Substitution trials on a minibinder against KaiB

The target was the circadian clock protein KaiB from Actinomycetes.

Target sequence: MTDYAFRLFVAGQSERSSAAESNLRALAETRLPGGYEMEVVDVVDRPGLAEEQRILATPTVVRLRPLPQLRVVGDLSDPPRVANALDLPGESQEFREEKEAGGA

Starting binder sequence: SIEEIIKDAIKIYKKADKEAEEADDFSDKLKVYKKALKEIKEKFPGIKNRRELRRFWYLIQYIVNNLLN

This is the structural model for those sequences.
């Protein structure tokens, strides 16, 4: 029902997997206050889905909606780069206000 | 042995993962992993098809990220 949907492919419950999930969730909360859907898929549990979506490396995030699908490989630790690659809307007004307050 | 096969595949994956991290764009990262996957396929002819190759490849990623940390 939301306008944005993501699928994060990981291999197991590693620190790398947890970091990617945390980074994606933080970014989505900042950029998509109106809501989003996120599913975490373990490629060992669901290799058919990972193969169908042509996943070569983990972590990888796929923006399923809106079309077209976009994707980023890695632990998602660079929020501006990830947001640009996934074509997410600009920073929320709350986030921008924090930057102005800190910029004295 | 299966142990030696897994050790070799881990080395191939780790090298690819490091090279991909250094690449700037998505296309270059994919090329690095595709090359590694081709090397695995050539080195281990007992892998019969693309599905088995991908399952083995994902298992190697699981091992590196969860068991070798």
């Amino acid at each position: 029902m939301t306008d944005y949907a993501f699928r994060l492919f990981v291999a197991g419950q590693s620190e790398r997997s947890s970091a990617a999930e945390s980074n994606l969730r933080a970014l989505a909360e900042t950029r998509l206050p109106g809501g989003y859907e996120m599913e975490v898929v373990d490629v060992v549990d669901r290799p058919g889905l990972a193969e169908e979506q042509r996943i070569l490396a983990t972590p990888t995030v796929v923006r399923l909606r809106p079309l077209p699908q976009l994707r980023v490989v890695g632990d998602l630790s660079d929020p501006p780069r990830v947001a640009n690659a996934l074509d997410l809307p600009g920073e929320s007004q709350e986030f921008r206000e924090e930057k102005e307050a800190g910029g004295a | 042995s299966i142990e030696e096969i897994i050790k070799d595949a881990i080395k191939i994956y780790k090298k690819a993962d490091k090279e991909a991290e250094e690449a700037d764009d998505f296309s270059d990262k994919l090329k690095v992993y595709k090359k590694a996957l081709k090397e695995i396929k050539e080195k281990f002819p007992g892998i019969k098809n693309r599905r088995e190759l991908r399952r083995f490849w994902y298992l190697i990623q699981y091992i590196v990220n969860n068991l070798l940390n």

All structures and effects on binding were computed, not measured, and reflect how a structure prediction model judged the interface.

Trial 1 introduced L30V+N66D. Binder Leu30 grazed target Leu56, while binder Asn66 hydrogen-bonded to the backbone of target Ala11, Gln13 and Ser14. The pair was predicted to compromise affinity severely. Val30 kept the marginal contact, but Asp66 only brushed target Ser14. Aspartate lacks the amide hydrogen-bond donor, which may explain the loss of grip on that loop.

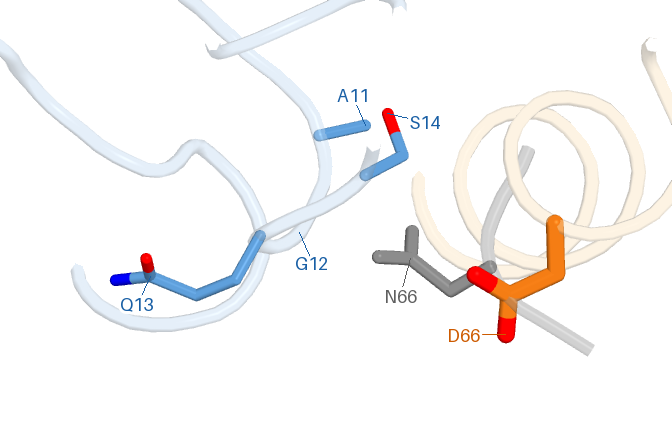
N66D beside target Ala11 to Ser14, with the old side chain gray, the new one orange and target residues blue. The close-ups each come from a single predicted structure, whose polar contacts are dashed; a bond that most other predictions lack is treated as absent in the text.

Trial 2 tested K34W+Q61S+N69S. Binder Lys34 rested against target Leu56, binder Gln61 hydrogen-bonded to target Leu56 and Thr58, and binder Asn69 had no stable contact. The variant was expected to bind less tightly. Trp34 still met target Leu56 and Ser69 stayed free, but Ser61 lost the hydrogen bonds, probably because serine was too short to reach.

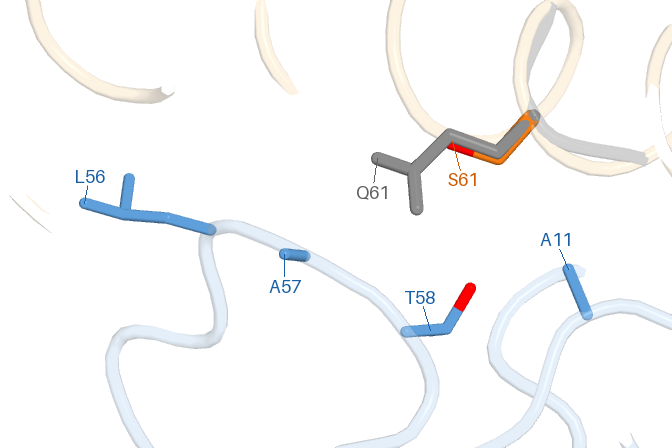
Q61S beside target Ala11, Leu56, Ala57 and Thr58.

Trial 3 made A23K+Q61N, changing a binder loop residue with no stable contact and the same hydrogen-bonding glutamine. The prediction for this variant: much worse binding. Lys23 stayed off the target. Asn61 kept a hydrogen bond to target Thr58 but lost those to the backbone, suggesting that the amide was poorly placed when one methylene shorter.

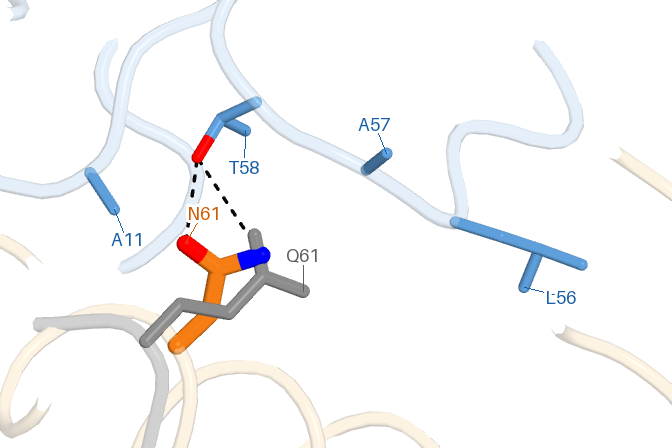
Q61N beside target Ala11, Leu56, Ala57 and Thr58.

Trial 4 combined D17Y+D24A+Y33N. Binder Asp17 formed a salt bridge with target Arg16, the backbone of binder Asp24 hydrogen-bonded to target Arg81, and binder Tyr33 lay against target Leu56 and Ala57. The computed effect on binding was strongly unfavorable. The pose shifted: Tyr17 met target Val73, Ala24 lost contact, and Asn33 retained only target Leu56. Removing a charge pair and an aromatic contact together may have let the binder slide.

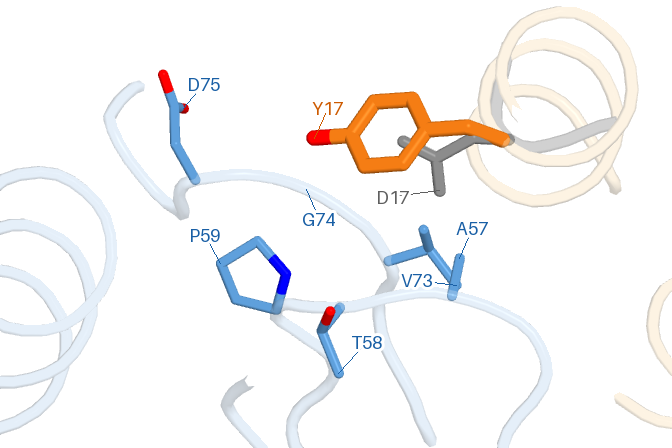
D17Y near target Ala57, Thr58 and Val73, with the old binder laid onto the new pose.

Trial 5 introduced L30F+W57F. Binder Leu30 scarcely reached target Leu56, whose backbone accepted a hydrogen bond from binder Trp57. According to the structural model, the pair increased binding. Both phenylalanines packed against target Leu56, and Phe30 also reached target Val73. Better hydrophobic coverage plausibly outweighed the lost hydrogen bond, though neither substitution was tested alone. This variant became the parent sequence.

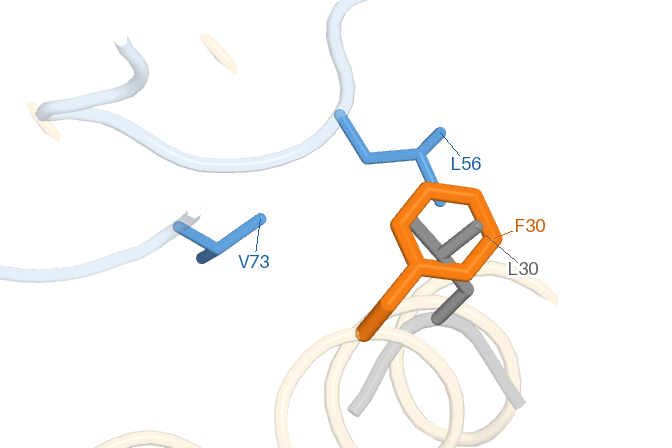
L30F beside target Leu56 and Val73.

Trial 6 tested Y33F+L37N. Binder Tyr33 now contacted target Ala57 and Val73, and binder Leu37 grazed target Leu56. When the pair entered the parent sequence, predicted binding weakened. Phe33 kept its packing and both new residues met target Leu56, so the contacts offered no clear explanation. The missing hydroxyl or a polar amide against leucine could have been responsible.

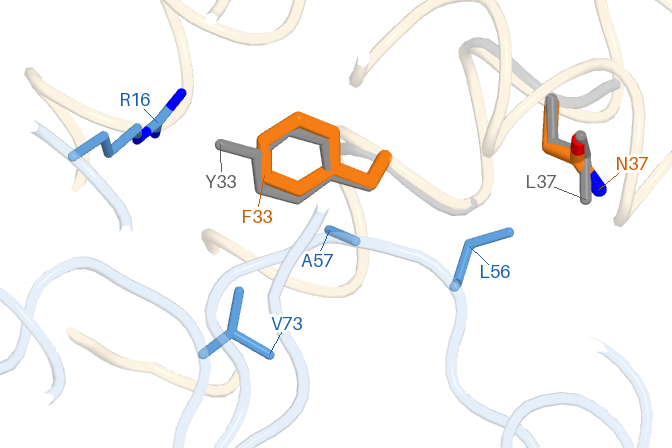
Y33F+L37N beside target Arg16, Leu56, Ala57 and Val73.

Trial 7 made D25I+Y33K. Binder Asp25 brushed target Arg81, and binder Tyr33 covered target Ala57 and Val73. The substitutions were predicted to reduce affinity sharply. Ile25 remained peripheral. Lys33 put a positive charge near target Arg16, which lost its hydrogen bond to binder Tyr13. Repulsion probably compounded the loss of the ring.

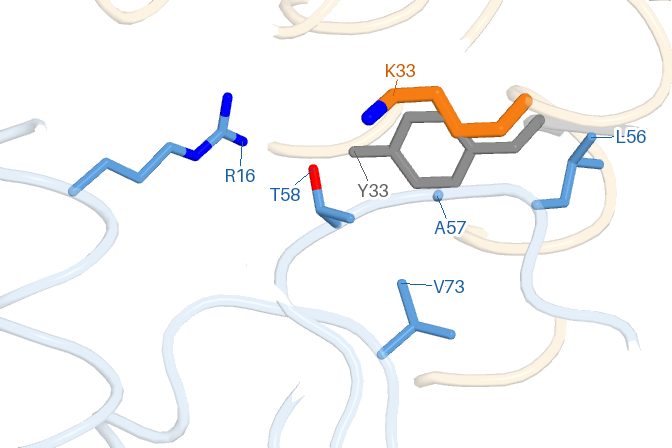
Y33K beside target Arg16, Leu56, Ala57 and Val73.

Trial 8 combined E22K+F26S+S27D. Binder Glu22 and Ser27 had no stable contacts, whereas binder Phe26 lay against target Val72, Arg81, Val82 and Ala85. With these substitutions, the binder was expected to bind more tightly. Ser26 sat against target Val72 and Val73 and hydrogen-bonded to the latter's backbone. A small polar residue may suit this strand, although Lys22 and Asp27 could have contributed without direct contact. All three were carried into the parent sequence.

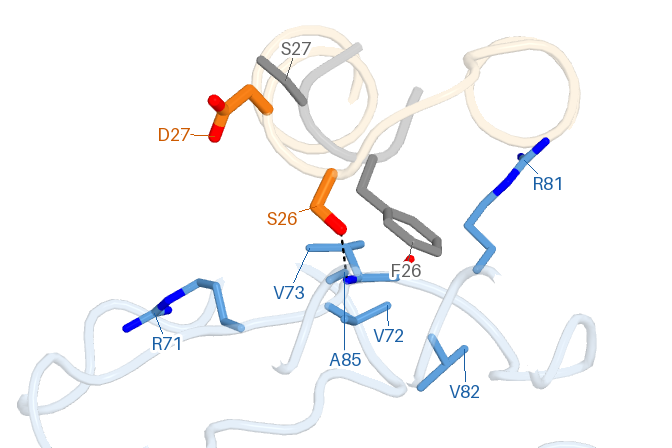
F26S+S27D beside target Val72, Val73, Arg81, Val82 and Ala85.

Trial 9 introduced I2L+R54M+N65D. Binder Ile2 had no stable contact, binder Arg54 skimmed target Glu51, Ile55 and Leu56, and binder Asn65 hydrogen-bonded to target Arg16. The prediction here: about the same binding. Met54 packed against target Glu51 and Leu56, and Asp65 formed a salt bridge with target Arg16. Packing lost by binder Arg55 and Tyr58 may have offset these gains. The parent sequence was kept.

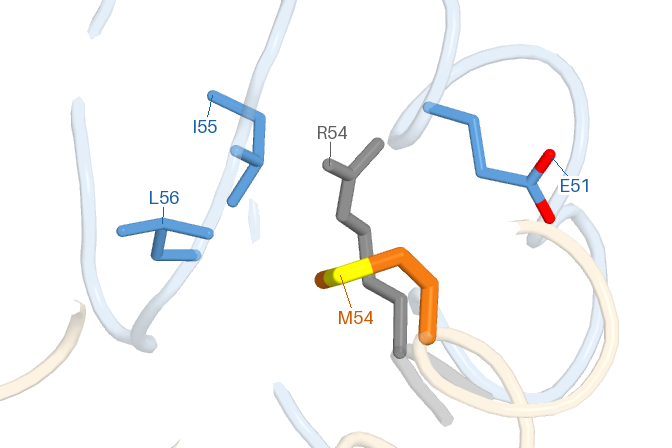
R54M beside target Glu51, Ile55 and Leu56.

Trial 10 tested Q61I+N65D, replacing the binder's hydrogen-bond partner for target Leu56 and Thr58 and one for target Arg16. The computed effect on binding was negligible. Ile61 made only glancing contacts, while Asp65 again paired with target Arg16 and binder Tyr58 gained hydrogen bonds to the backbone of target Ala50 and Glu51. These may have compensated for the missing glutamine. Neither substitution was retained.

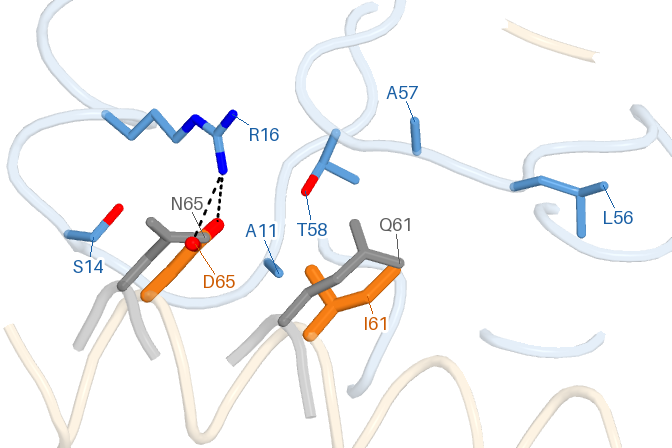
Q61I+N65D beside target Ala11, Arg16, Leu56 and Thr58.

Trial 11 made Y33Q+R51D+F57M. Binder Tyr33 and Phe57 both lay against target Leu56, and binder Arg51 formed a salt bridge with target Glu51. According to the model, binding decreased greatly. Gln33 kept the tyrosine's partners, but Met57 lost contact and Asp51 faced target Glu51 with a like charge. Repulsion and reduced aromatic packing were both plausible causes.

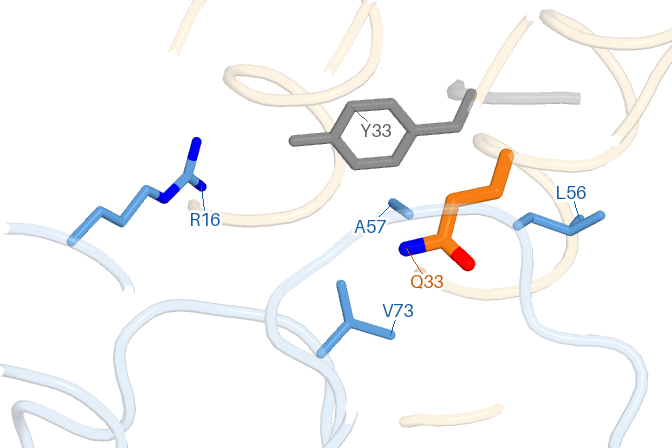
Y33Q beside target Arg16, Leu56, Ala57 and Val73.

Trial 12 combined D24S+Y33A+L59P. Binder Asp24 bonded through its backbone to target Arg81, binder Tyr33 covered target Leu56 and Ala57, and binder Leu59 met target Val44. With these placed in the parent sequence, predicted binding was greatly weakened. The binder could not be positioned reliably, leaving no contacts to interpret. Proline may have disrupted the third helix while alanine removed packing from the second.

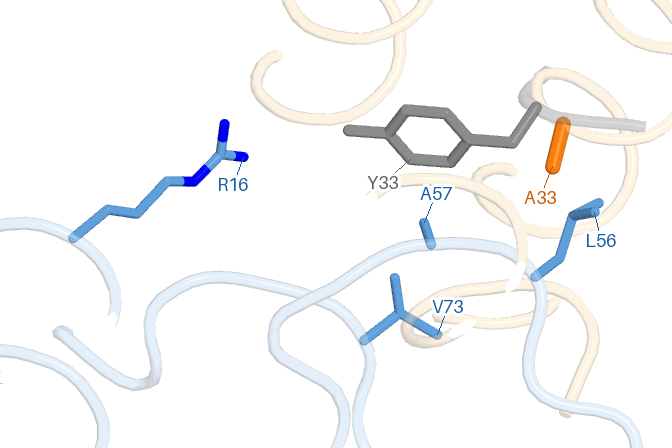
Y33A near target Leu56, Ala57 and Val73, with the variant laid onto the earlier design's pose.

Trial 13 introduced D17G+R51Y+Y62F. Binder Asp17 and Arg51 formed salt bridges with target Arg16 and Glu51 respectively, and binder Tyr62 rested on target Ala11, Gly12 and Val44. The set was predicted to compromise affinity. Phe62 preserved the packing, but Gly17 lost contact and Tyr51 merely leaned on target Glu51. The lost salt bridges were the likelier cause, perhaps along with glycine loosening the first helix.

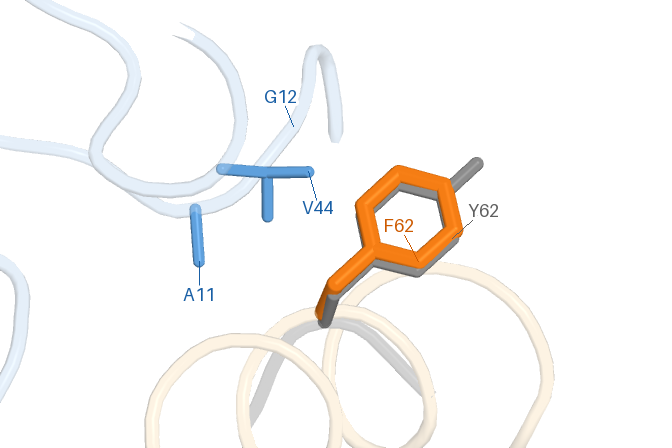
Y62F beside target Ala11, Gly12 and Val44.

Trial 14 tested Y33I+R55W+Q61Y. Binder Tyr33 and Gln61 held the target loop from Leu56 to Thr58, while binder Arg55 touched target Pro47 and paired with target Glu51. The variant was expected to bind far less tightly. No dependable pose emerged. Bulky rings replacing two flexible polar residues might have crowded the interface, but the substitutions could not be separated.

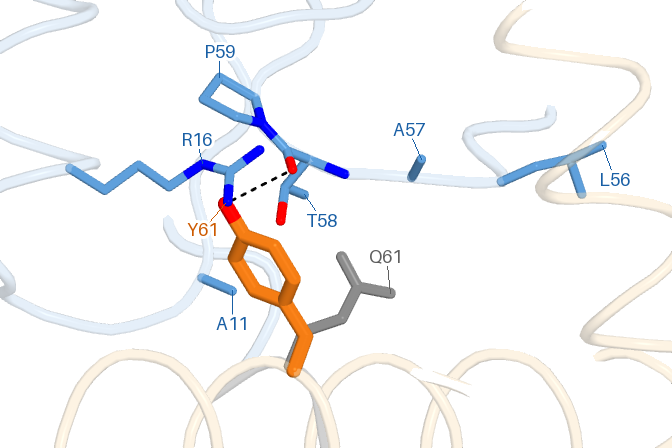
Q61Y beside target Ala11, Arg16, Leu56 and Thr58.

Trial 15 made K29Q+Q61I. Binder Lys29 lay against target Val73, and binder Gln61 hydrogen-bonded to target Leu56 and Thr58. The prediction for this pair: much worse binding. Gln29 kept its contact and Ile61 packed against target Ala11 and Thr58 without hydrogen bonds. Binder Tyr13 and Ser26 also lost their bonds to target Arg16 and Val73. Since Q61I had been tolerated alongside N65D, either K29Q was costly or Asp65 had masked a penalty.

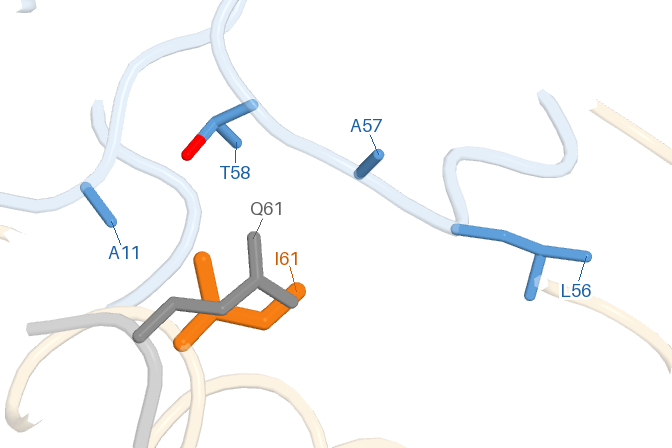
Q61I beside target Ala11, Leu56, Ala57 and Thr58.

Trial 16 combined K34L+R54M. Both original binder residues grazed target Leu56, and Arg54 also skimmed target Glu51 and Ile55. The computed effect on binding was essentially neutral. Both replacements packed against target Leu56, but binder Ser26, Arg55 and Tyr58 lost some packing, suggesting a trade with no net gain. The parent sequence was kept.

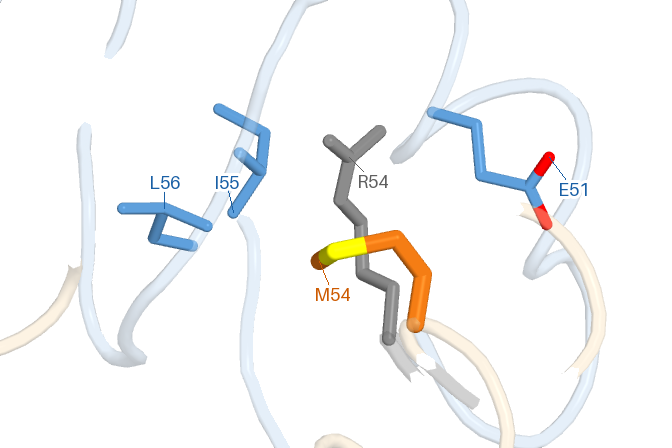
R54M beside target Glu51, Ile55 and Leu56.

Trial 17 introduced S26M+F30W+N66S. Binder Ser26 hydrogen-bonded to target Val73, binder Phe30 met target Leu56, and binder Asn66 held the target loop from Ala11 to Ser14. According to the model, the set decreased binding. Met26 and Trp30 preserved the packing, but the backbone bond at position 26 vanished and Ser66 lost contact. Binder Asn65 took over part of the loop, apparently too little to compensate.

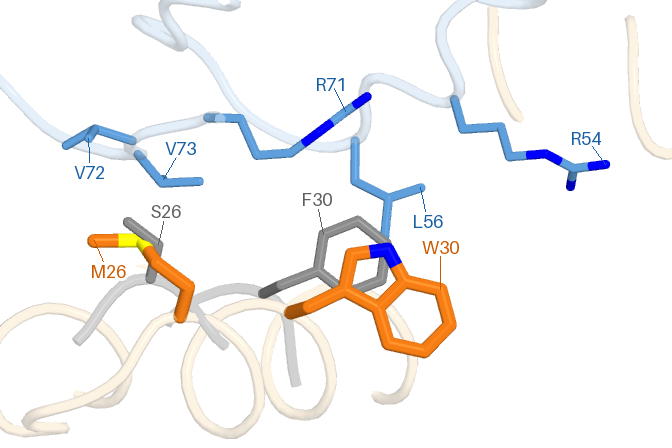
S26M+F30W beside target Leu56, Val72 and Val73.

The best design came from trial 8 and carried E22K+F26S+S27D+L30F+W57F. It was predicted to bind far better than the starting binder, with a confidently modelled interface.

Final binder sequence: SIEEIIKDAIKIYKKADKEAEKADDSDDKFKVYKKALKEIKEKFPGIKNRRELRRFFYLIQYIVNNLLN

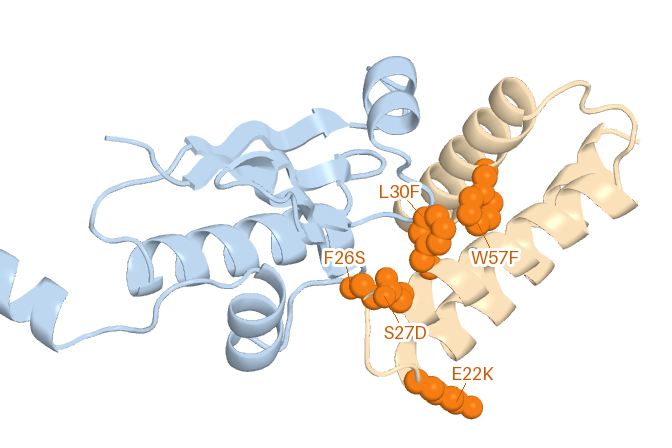
The final complex, with the target pale blue, the binder pale orange and side chains that differ from the start as orange spheres.

Overall, the predictions favored aromatic cover for target Leu56, supplied by binder Phe30, Tyr33 and Phe57 and supported by Leu37. Binder Tyr58, Leu59 and Tyr62 extended the packing toward target Val43 and Val44. Around this core they favored polar side chains sized to reach the target backbone: binder Ser26 at target Val73, binder Gln61 at target Leu56 and Thr58, and binder Asn66 at the target loop from Ala11 to Ser14. Complementary charges completed the interface, with binder Asp17 facing target Arg16 and binder Arg51 and Arg55 facing target Glu51.

The predictions disfavored like charges near target Arg16 or Glu51, proline in the third helix, shorter residues at binder position 61, and every variant that replaced binder Tyr33 or Asn66. Extra hydrophobic contact at binder positions 34 and 54 brought no predicted gain. Because substitutions always came in groups, each single-position preference remained an inference.